Designing a minibinder against an FHA domain-containing protein

The target is an FHA domain-containing protein from a Candidatus Melainabacteria bacterium, and the sequence used here may be one domain of it. Its site spans several strands and neighboring loops, where aromatic and aliphatic side chains mix with polar ones.

Target sequence: MPNSQVYLVLSETNEMFAITCPATIGSDRKSDVVLEHPYPEPIQVSITEADGKYQAKIEQGSFKAKSKIGIFPITVWTTINGKPLKSDMPLEEGDCLKIGENIYWFTLNAHDPPV

The starting binder has 83 residues and meets this site with two helices and a closing loop.

Starting sequence: TRALVRLWGRLSNLRFELESFMEYNEEQIKKNPGDRRLVRIFKRRYRIASRMLRIVKRIAKRVLRITMRLRRELIRAGLDPNN

Computed backbone of the complex, before any changes:
Amino acid sequence: MPNSQVYLVLSETNEMFAITCPATIGSDRKSDVVLEHPYPEPIQVSITEADGKYQAKIEQGSFKAKSKIGIFPITVWTTINGKPLKSDMPLEEGDCLKIGENIYWFTLNAHDPPV
Amino acid sequence: TRALVRLWGRLSNLRFELESFMEYNEEQIKKNPGDRRLVRIFKRRYRIASRMLRIVKRIAKRVLRITMRLRRELIRAGLDPNN
Repeated sequence: MPNSQVYLVLSETNEMFAITCPATIGSDRKSDVVLEHPYPEPIQVSITEADGKYQAKIEQGSFKAKSKIGIFPITVWTTINGKPLKSDMPLEEGDCLKIGENIYWFTLNAHDPPV
Repeated sequence: TRALVRLWGRLSNLRFELESFMEYNEEQIKKNPGDRRLVRIFKRRYRIASRMLRIVKRIAKRVLRITMRLRRELIRAGLDPNN
């Protein structure tokens, strides 16, 4: 059984997270990648692999969530390359996964990460 | 590319704030249909936000595209792609 190891690079810090599909990214401490910045509601995103193709899906929560900060509610979104993650969507090398304020690059390669 | 990704992130947030603001103004019009002064204010704010939203979406898309291209070129050149 092939191991489907991929990487998420947190753009803010350049920290690289090695994950094996199927994997989860979310607010729950048991997620494979735990969000560093809060989301207005519990959220879990899964990344799965089939035949060398990767897909992302929200397993818990919504691609848009409302936070009441200030005068009116602010909607926070989860996107891939700026497109709302409304349903199962493909992930490809170099894609940008944004979960609220958490911005990750998706990569299949352990590029020479910065020291 | 870190600066560009940060800019894209802020543009993305601004886009969503504008969308939220537009929703808010629509709700206020529905709550105050007989107050012509308030309706005019909320409609004007909505129109301004709508025009800003179109511009922000276009810029955000372009910034992300440029950032992704730069990252790819850095990888191809053997340089730090997250620089």

All structures and binding effects described here are computed, and none has been tested by experiment. Each mutant carries swaps in the binder and is compared with the current lead, the best design up to that point, which is initially the starting sequence.

What does V5Y/F21L/L64F do? Binder Val5 touches target Ser11, Ile103 and Trp105, Phe21 rests on target Phe72, and Leu64 meets target Asn81 and Cys96. The mutant is predicted to diminish binding sharply, and the model cannot place it reliably. The new rings may crowd spaces suited to smaller side chains, though losing the ring at 21 could also matter.

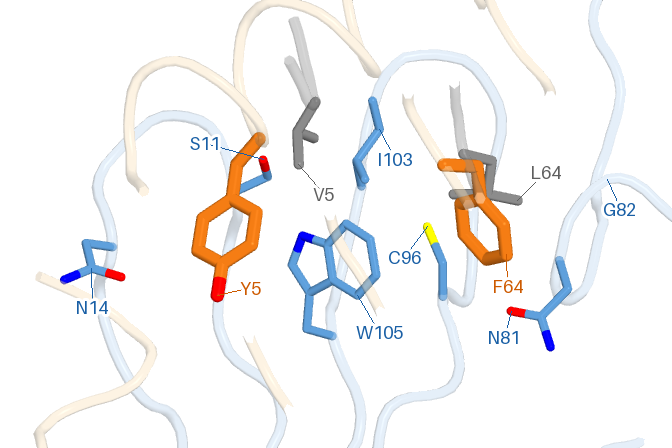
L64F and V5Y near target Cys96, Ile103 and Trp105, with old side chains gray, new ones orange and target residues blue. Only one of the repeated predictions is pictured each time, with dashes for its possible hydrogen bonds; the discussion ignores those that don't recur across predictions.

How does E19Q/L64V fare? Binder Glu19 only grazes target Trp77, while Leu64 contacts target Asn81 and Cys96. Computed binding goes down. Gln19 settles against Trp77, but the shorter Val64 no longer reaches Cys96, and binder Arg2 loses a hydrogen bond to the backbone of target Glu12. These losses may outweigh the gains.

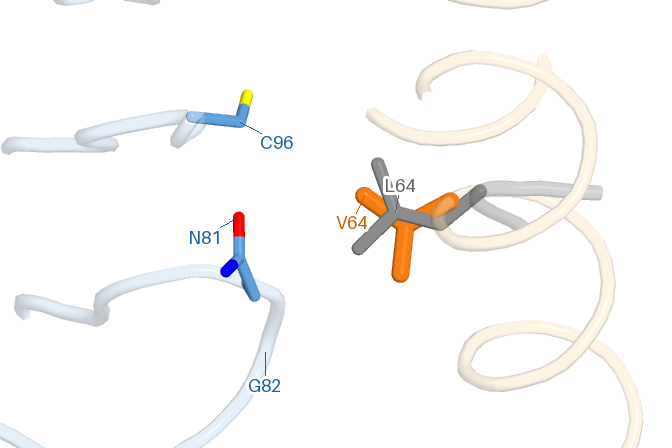
L64V beside target Asn81, Gly82 and Cys96.

What about F16V/R71M? Binder Phe16 lies against target Trp77, and Arg71 against target Trp105. This mutant scores below the current lead. Val16 touches target Ile74 instead, Met71 stays on Trp105, and binder Ile75 leaves target His111. Valine may be a poor partner for Trp77, but either swap could be responsible.

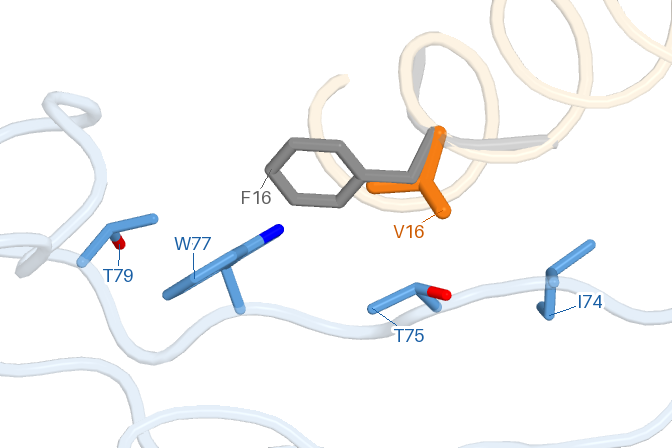
F16V with target Ile74, Thr75 and Trp77.

Where does W8F/Y24W/R71W land? Binder Trp8 covers target Cys96, Lys98 and Ile103, Tyr24 touches target Phe72, and Arg71 lies on target Trp105. It comes out far behind in the prediction, with no dependable bound structure. A smaller ring at 8 may leave a gap, or a rigid one at 71 may fit badly.

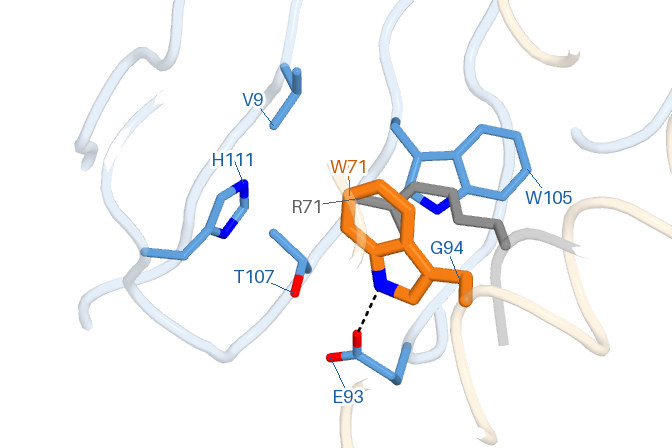
R71W near target Gly94, Trp105 and His111.

What follows from F16N/Y24W? Binder Phe16 contacts target Trp77, and Tyr24 contacts target Phe72. The pair is predicted to boost binding and becomes the current lead. Asn16 still touches Trp77 and adds a hydrogen bond to it, Trp24 stays on Phe72, and binder Ser20 picks up target Ile74. Either swap may help, and Y24W alone now seems an unlikely cause of the previous result.

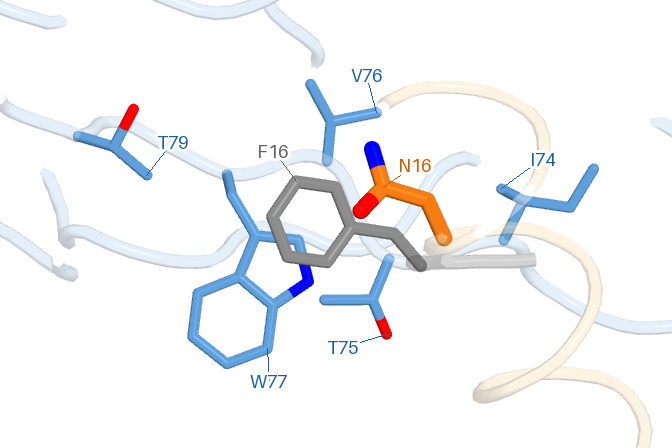
F16N beside target Thr75, Val76 and Trp77.

What is the effect of R2Q/M68Q/R71Q? Binder Arg2 hydrogen-bonds to the backbone of target Glu12, Met68 touches target Asn81 and Trp105, and Arg71 also meets Trp105. The change is computed to be strongly unfavorable. Gln2 bonds to target Asn14, and Gln68 to target Asn81 and the Gly94 backbone, but Gln71 scarcely reaches Trp105. Contacts with target Ile74 and Cys96 also weaken. New hydrogen bonds apparently cannot make up for looser nonpolar contact.

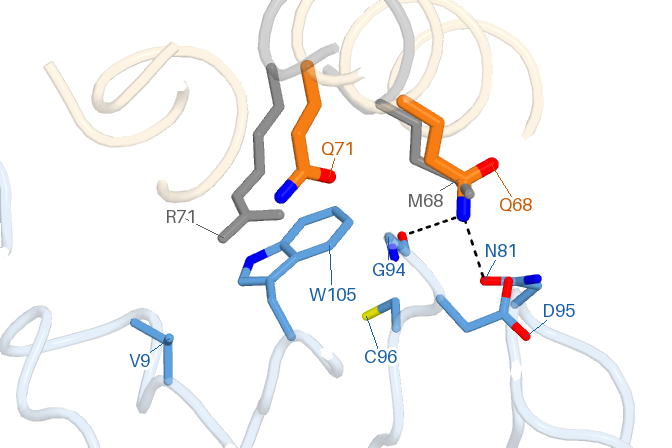
M68Q and R71Q near target Asn81, Gly94 and Trp105.

How does I41R/I75K compare? Binder Ile41 has no lasting contact with the target, and Ile75 touches target His111. Computed binding is essentially unchanged, so the current lead stays. Arg41 makes no lasting contact either, while Lys75 forms salt bridges with target Glu93 and Asp112. Exposed charge pairs compete with water, which may explain why they bring no net gain.

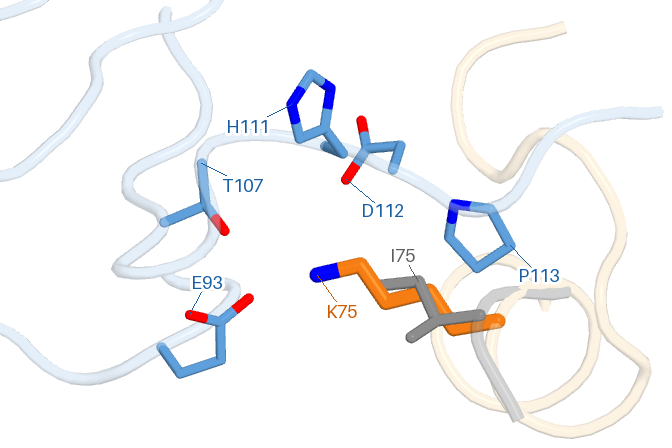
I75K with target Glu93, His111 and Asp112.

What happens with V5M/W8T/E17D? In the current lead, binder Val5 touches target Ser11 and Trp105, Trp8 spans target Cys96, Lys98 and Ile103, and Glu17 meets target Ile74. The mutant scores far below it and finds no convincing pose. Threonine cannot cover what tryptophan does, making position 8 a plausible cause, although the other swaps may contribute.

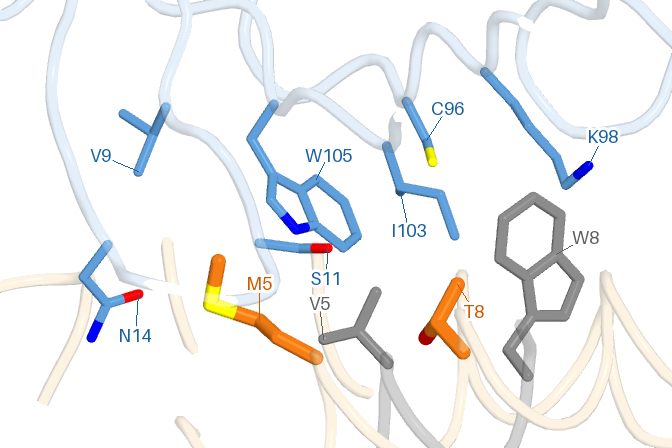
V5M and W8T near target Cys96, Lys98, Ile103 and Trp105.

And W24M/L64M? Binder Trp24 rests on target Phe72, and Leu64 on target Asn81 and Cys96. The prediction is about level, and the current lead is kept. Both methionines preserve those contacts, suggesting that a flexible nonpolar chain can serve at either position. Binder Asn16 lets go of target Trp77, while Arg15 gains a hydrogen bond to the backbone of target Gly82.

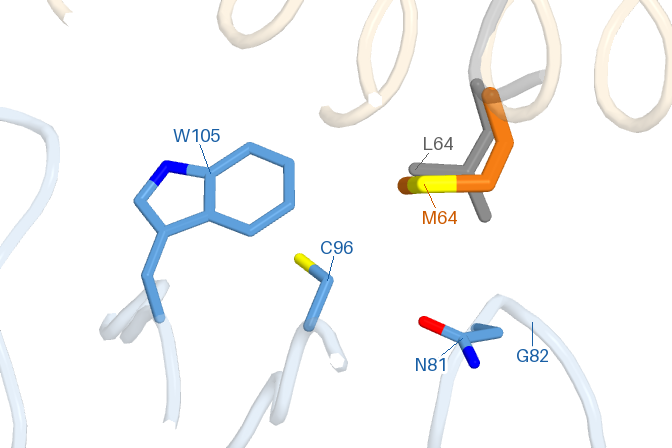
L64M beside target Asn81, Cys96 and Trp105.

What does F21M/D80F/N82Q bring? Binder Phe21 touches target Phe72, and in the closing loop Asp80 meets target Pro114 and Asn82 meets target Asn14. Computed binding goes down. Met21 remains on Phe72, but Phe80 only brushes target Asp112 and Pro113, and Gln82 holds no stable contact. A looser loop or the missing ring at 21 could account for the drop.

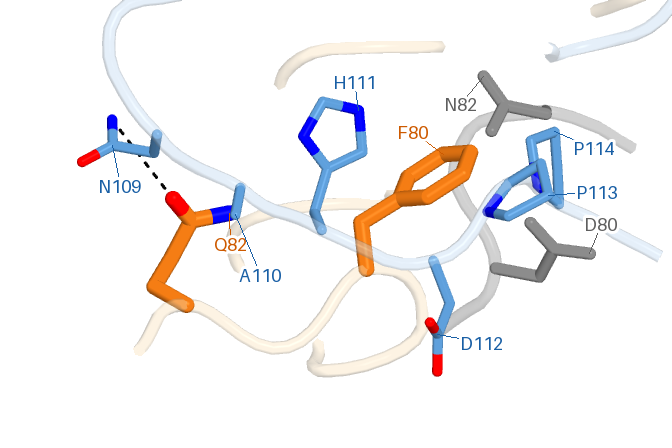
N82Q and D80F near target Asp112, Pro113 and Pro114, with the old binder laid onto the new pose.

How does N16Y/N82V turn out? Binder Asn16 touches and hydrogen-bonds to target Trp77, and Asn82 lies against target Asn14. It comes out behind in the prediction. Tyr16 spreads over target Thr75, Val76, Trp77 and Lys98 without that hydrogen bond, and Val82 keeps touching Asn14. Broader contact is not enough here, perhaps because one or both positions suit a small polar group.

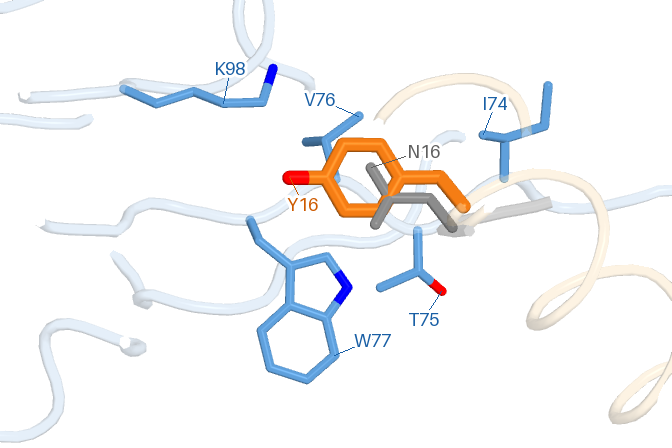
N16Y with target Thr75, Val76, Trp77 and Lys98.

What comes of R71I/D80I? Binder Arg71 lies on target Trp105, and Asp80 on target Pro114. The swaps are predicted to diminish binding greatly, leaving the bound arrangement uncertain. Arginine's long chain and flat charged tip can lie along a tryptophan ring in a way isoleucine probably cannot, though the loop swap may share the blame.

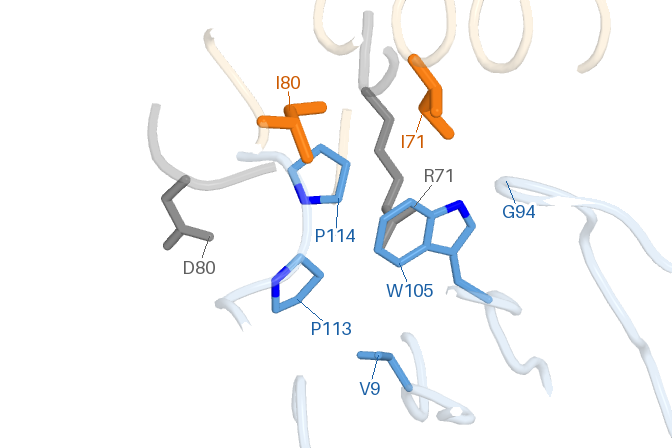
R71I and D80I near target Trp105, Pro113 and Pro114.

How does W24F/R45Q perform? Binder Trp24 contacts target Phe72, whereas Arg45 has no persistent target partner. The mutant scores above the current lead and replaces it. Phe24 reaches target Ile71 as well as Phe72, and Gln45 still has no partner. Binder Arg15 bonds to the target Gly82 backbone and Asn82 to target Asn14, while Asn16 leaves target Trp77. The smaller ring may fit this nonpolar loop well, but an indirect effect of R45Q is also possible.

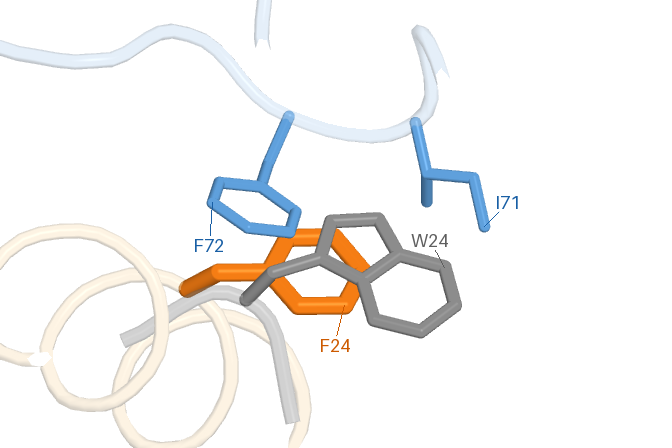
W24F beside target Ile71 and Phe72.

What does V5T/F24W do from here? Binder Val5 now touches target Ile103 and Trp105, and Phe24 touches target Ile71 and Phe72. The pair is computed to be unfavorable. Thr5 keeps Trp105 but trades Ile103 for target Ser11, and Trp24 gives up Ile71. Binder Asn16 regains its hydrogen bond to target Trp77, so that bond does not ensure a gain. Reduced contact with the isoleucines may be the cost.

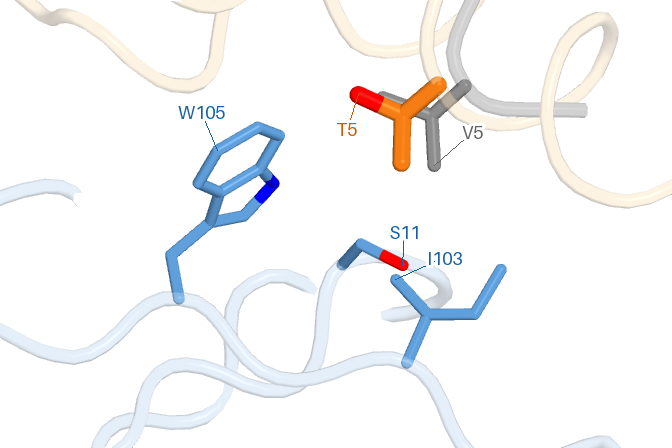
V5T with target Ser11, Ile103 and Trp105.

What about S20A/F21M? Binder Ser20 touches target Phe72 and Ile74 and hydrogen-bonds to the backbone of target Thr75, while Phe21 rests on Phe72. Computed binding goes down steeply. Ala20 retains only Phe72, which Met21 hardly reaches, and binder Asn13 loses its bonds to target Lys98 and Glu101. Removing the serine hydroxyl and the neighboring ring together probably unsettles this stretch of helix on the target.

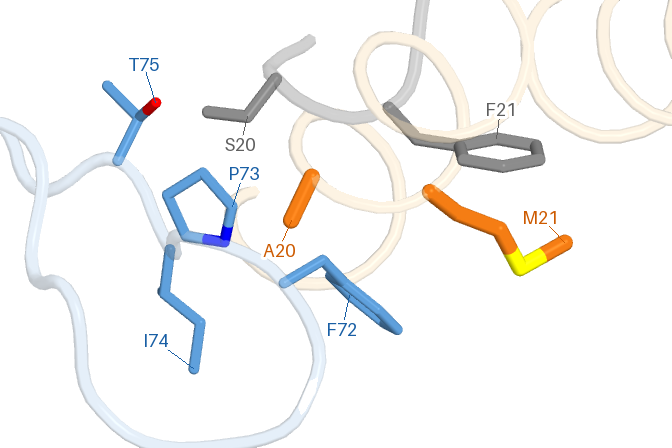
S20A and F21M near target Phe72, Ile74 and Thr75.

Where does V5T/S12I/F24W fall? Binder Val5 contacts target Ile103 and Trp105, Ser12 contacts target Lys98, and Phe24 contacts target Ile71 and Phe72. It comes out ahead in the prediction and becomes the current lead. Thr5 touches target Ser11, Ile103 and Trp105, Ile12 lies against Lys98, and Trp24 keeps Phe72. Binder Trp8 also reaches target Gly82, and Asp80 bonds to target Asn14. Because V5T/F24W scored below the same lead, S12I makes the difference. Isoleucine likely covers the nonpolar stem of Lys98 better than serine does.

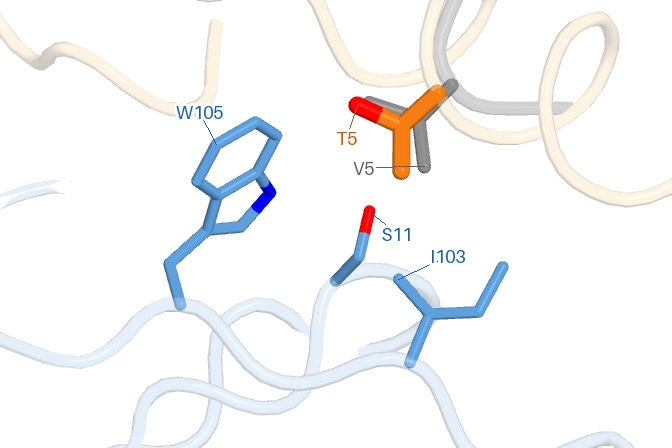
V5T among target Ser11, Ile103 and Trp105.

How does I12T/F21V compare? Binder Ile12 lies on target Lys98, and Phe21 on target Phe72. The mutant scores far below the current lead. Both replacements keep their partners, but binder Asn13 loses its hydrogen bond to Lys98 and Trp8 leaves target Gly82. The smaller side chains probably bury less nonpolar surface, though their separate effects are unknown.

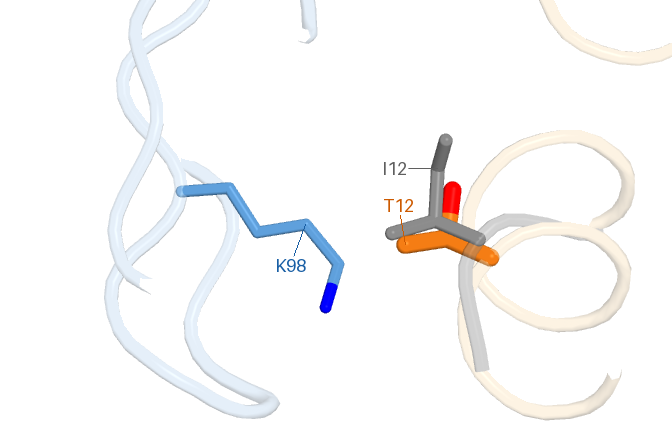
I12T beside target Lys98.

The best design overall is the V5T/S12I/F24W mutant, which differs from the start by V5T/S12I/F16N/Y24W/R45Q. It is predicted to bind far better than the starting design, and its interface is modeled with confidence.

Final sequence: TRALTRLWGRLINLRNELESFMEWNEEQIKKNPGDRRLVRIFKRQYRIASRMLRIVKRIAKRVLRITMRLRRELIRAGLDPNN

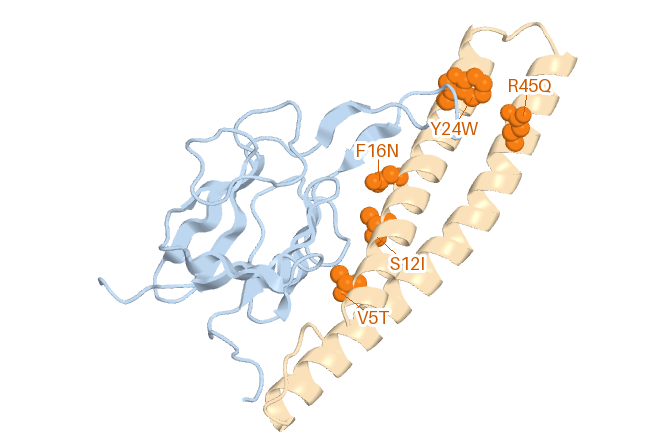
The final complex, with the target pale blue, the binder pale orange and side chains that differ from the start as orange spheres.

The predictions favor a binder whose first helix covers nonpolar surface between well-placed hydrogen bonds. The clearest preference is isoleucine over serine at binder position 12, against target Lys98. Other preferences rest on combined swaps and are less certain. They point to a compact valine or threonine at 5 near target Ile103 and Trp105, and tryptophan at 8 over target Cys96, Lys98 and Ile103. Target Phe72 appears to want phenylalanine at binder position 21 and a sizable nonpolar residue at 24. Binder Asn13 bonds to target Lys98 and Glu101, and Ser20 to the target Thr75 backbone. Asparagine suits position 16, although its contact with target Trp77 is dispensable.

On the second helix, the predictions favor leucine or methionine at 64 near target Asn81, with Met68 and Arg71 against target Trp105. In the loop, they favor keeping binder Asp80 and Asn82 near target Asn14. They argue against shrinking binder positions 8, 12 or 21, placing large rings at 5 or 64, replacing Arg71, removing the Ser20 hydroxyl, or counting on extra salt bridges at the edge of the site.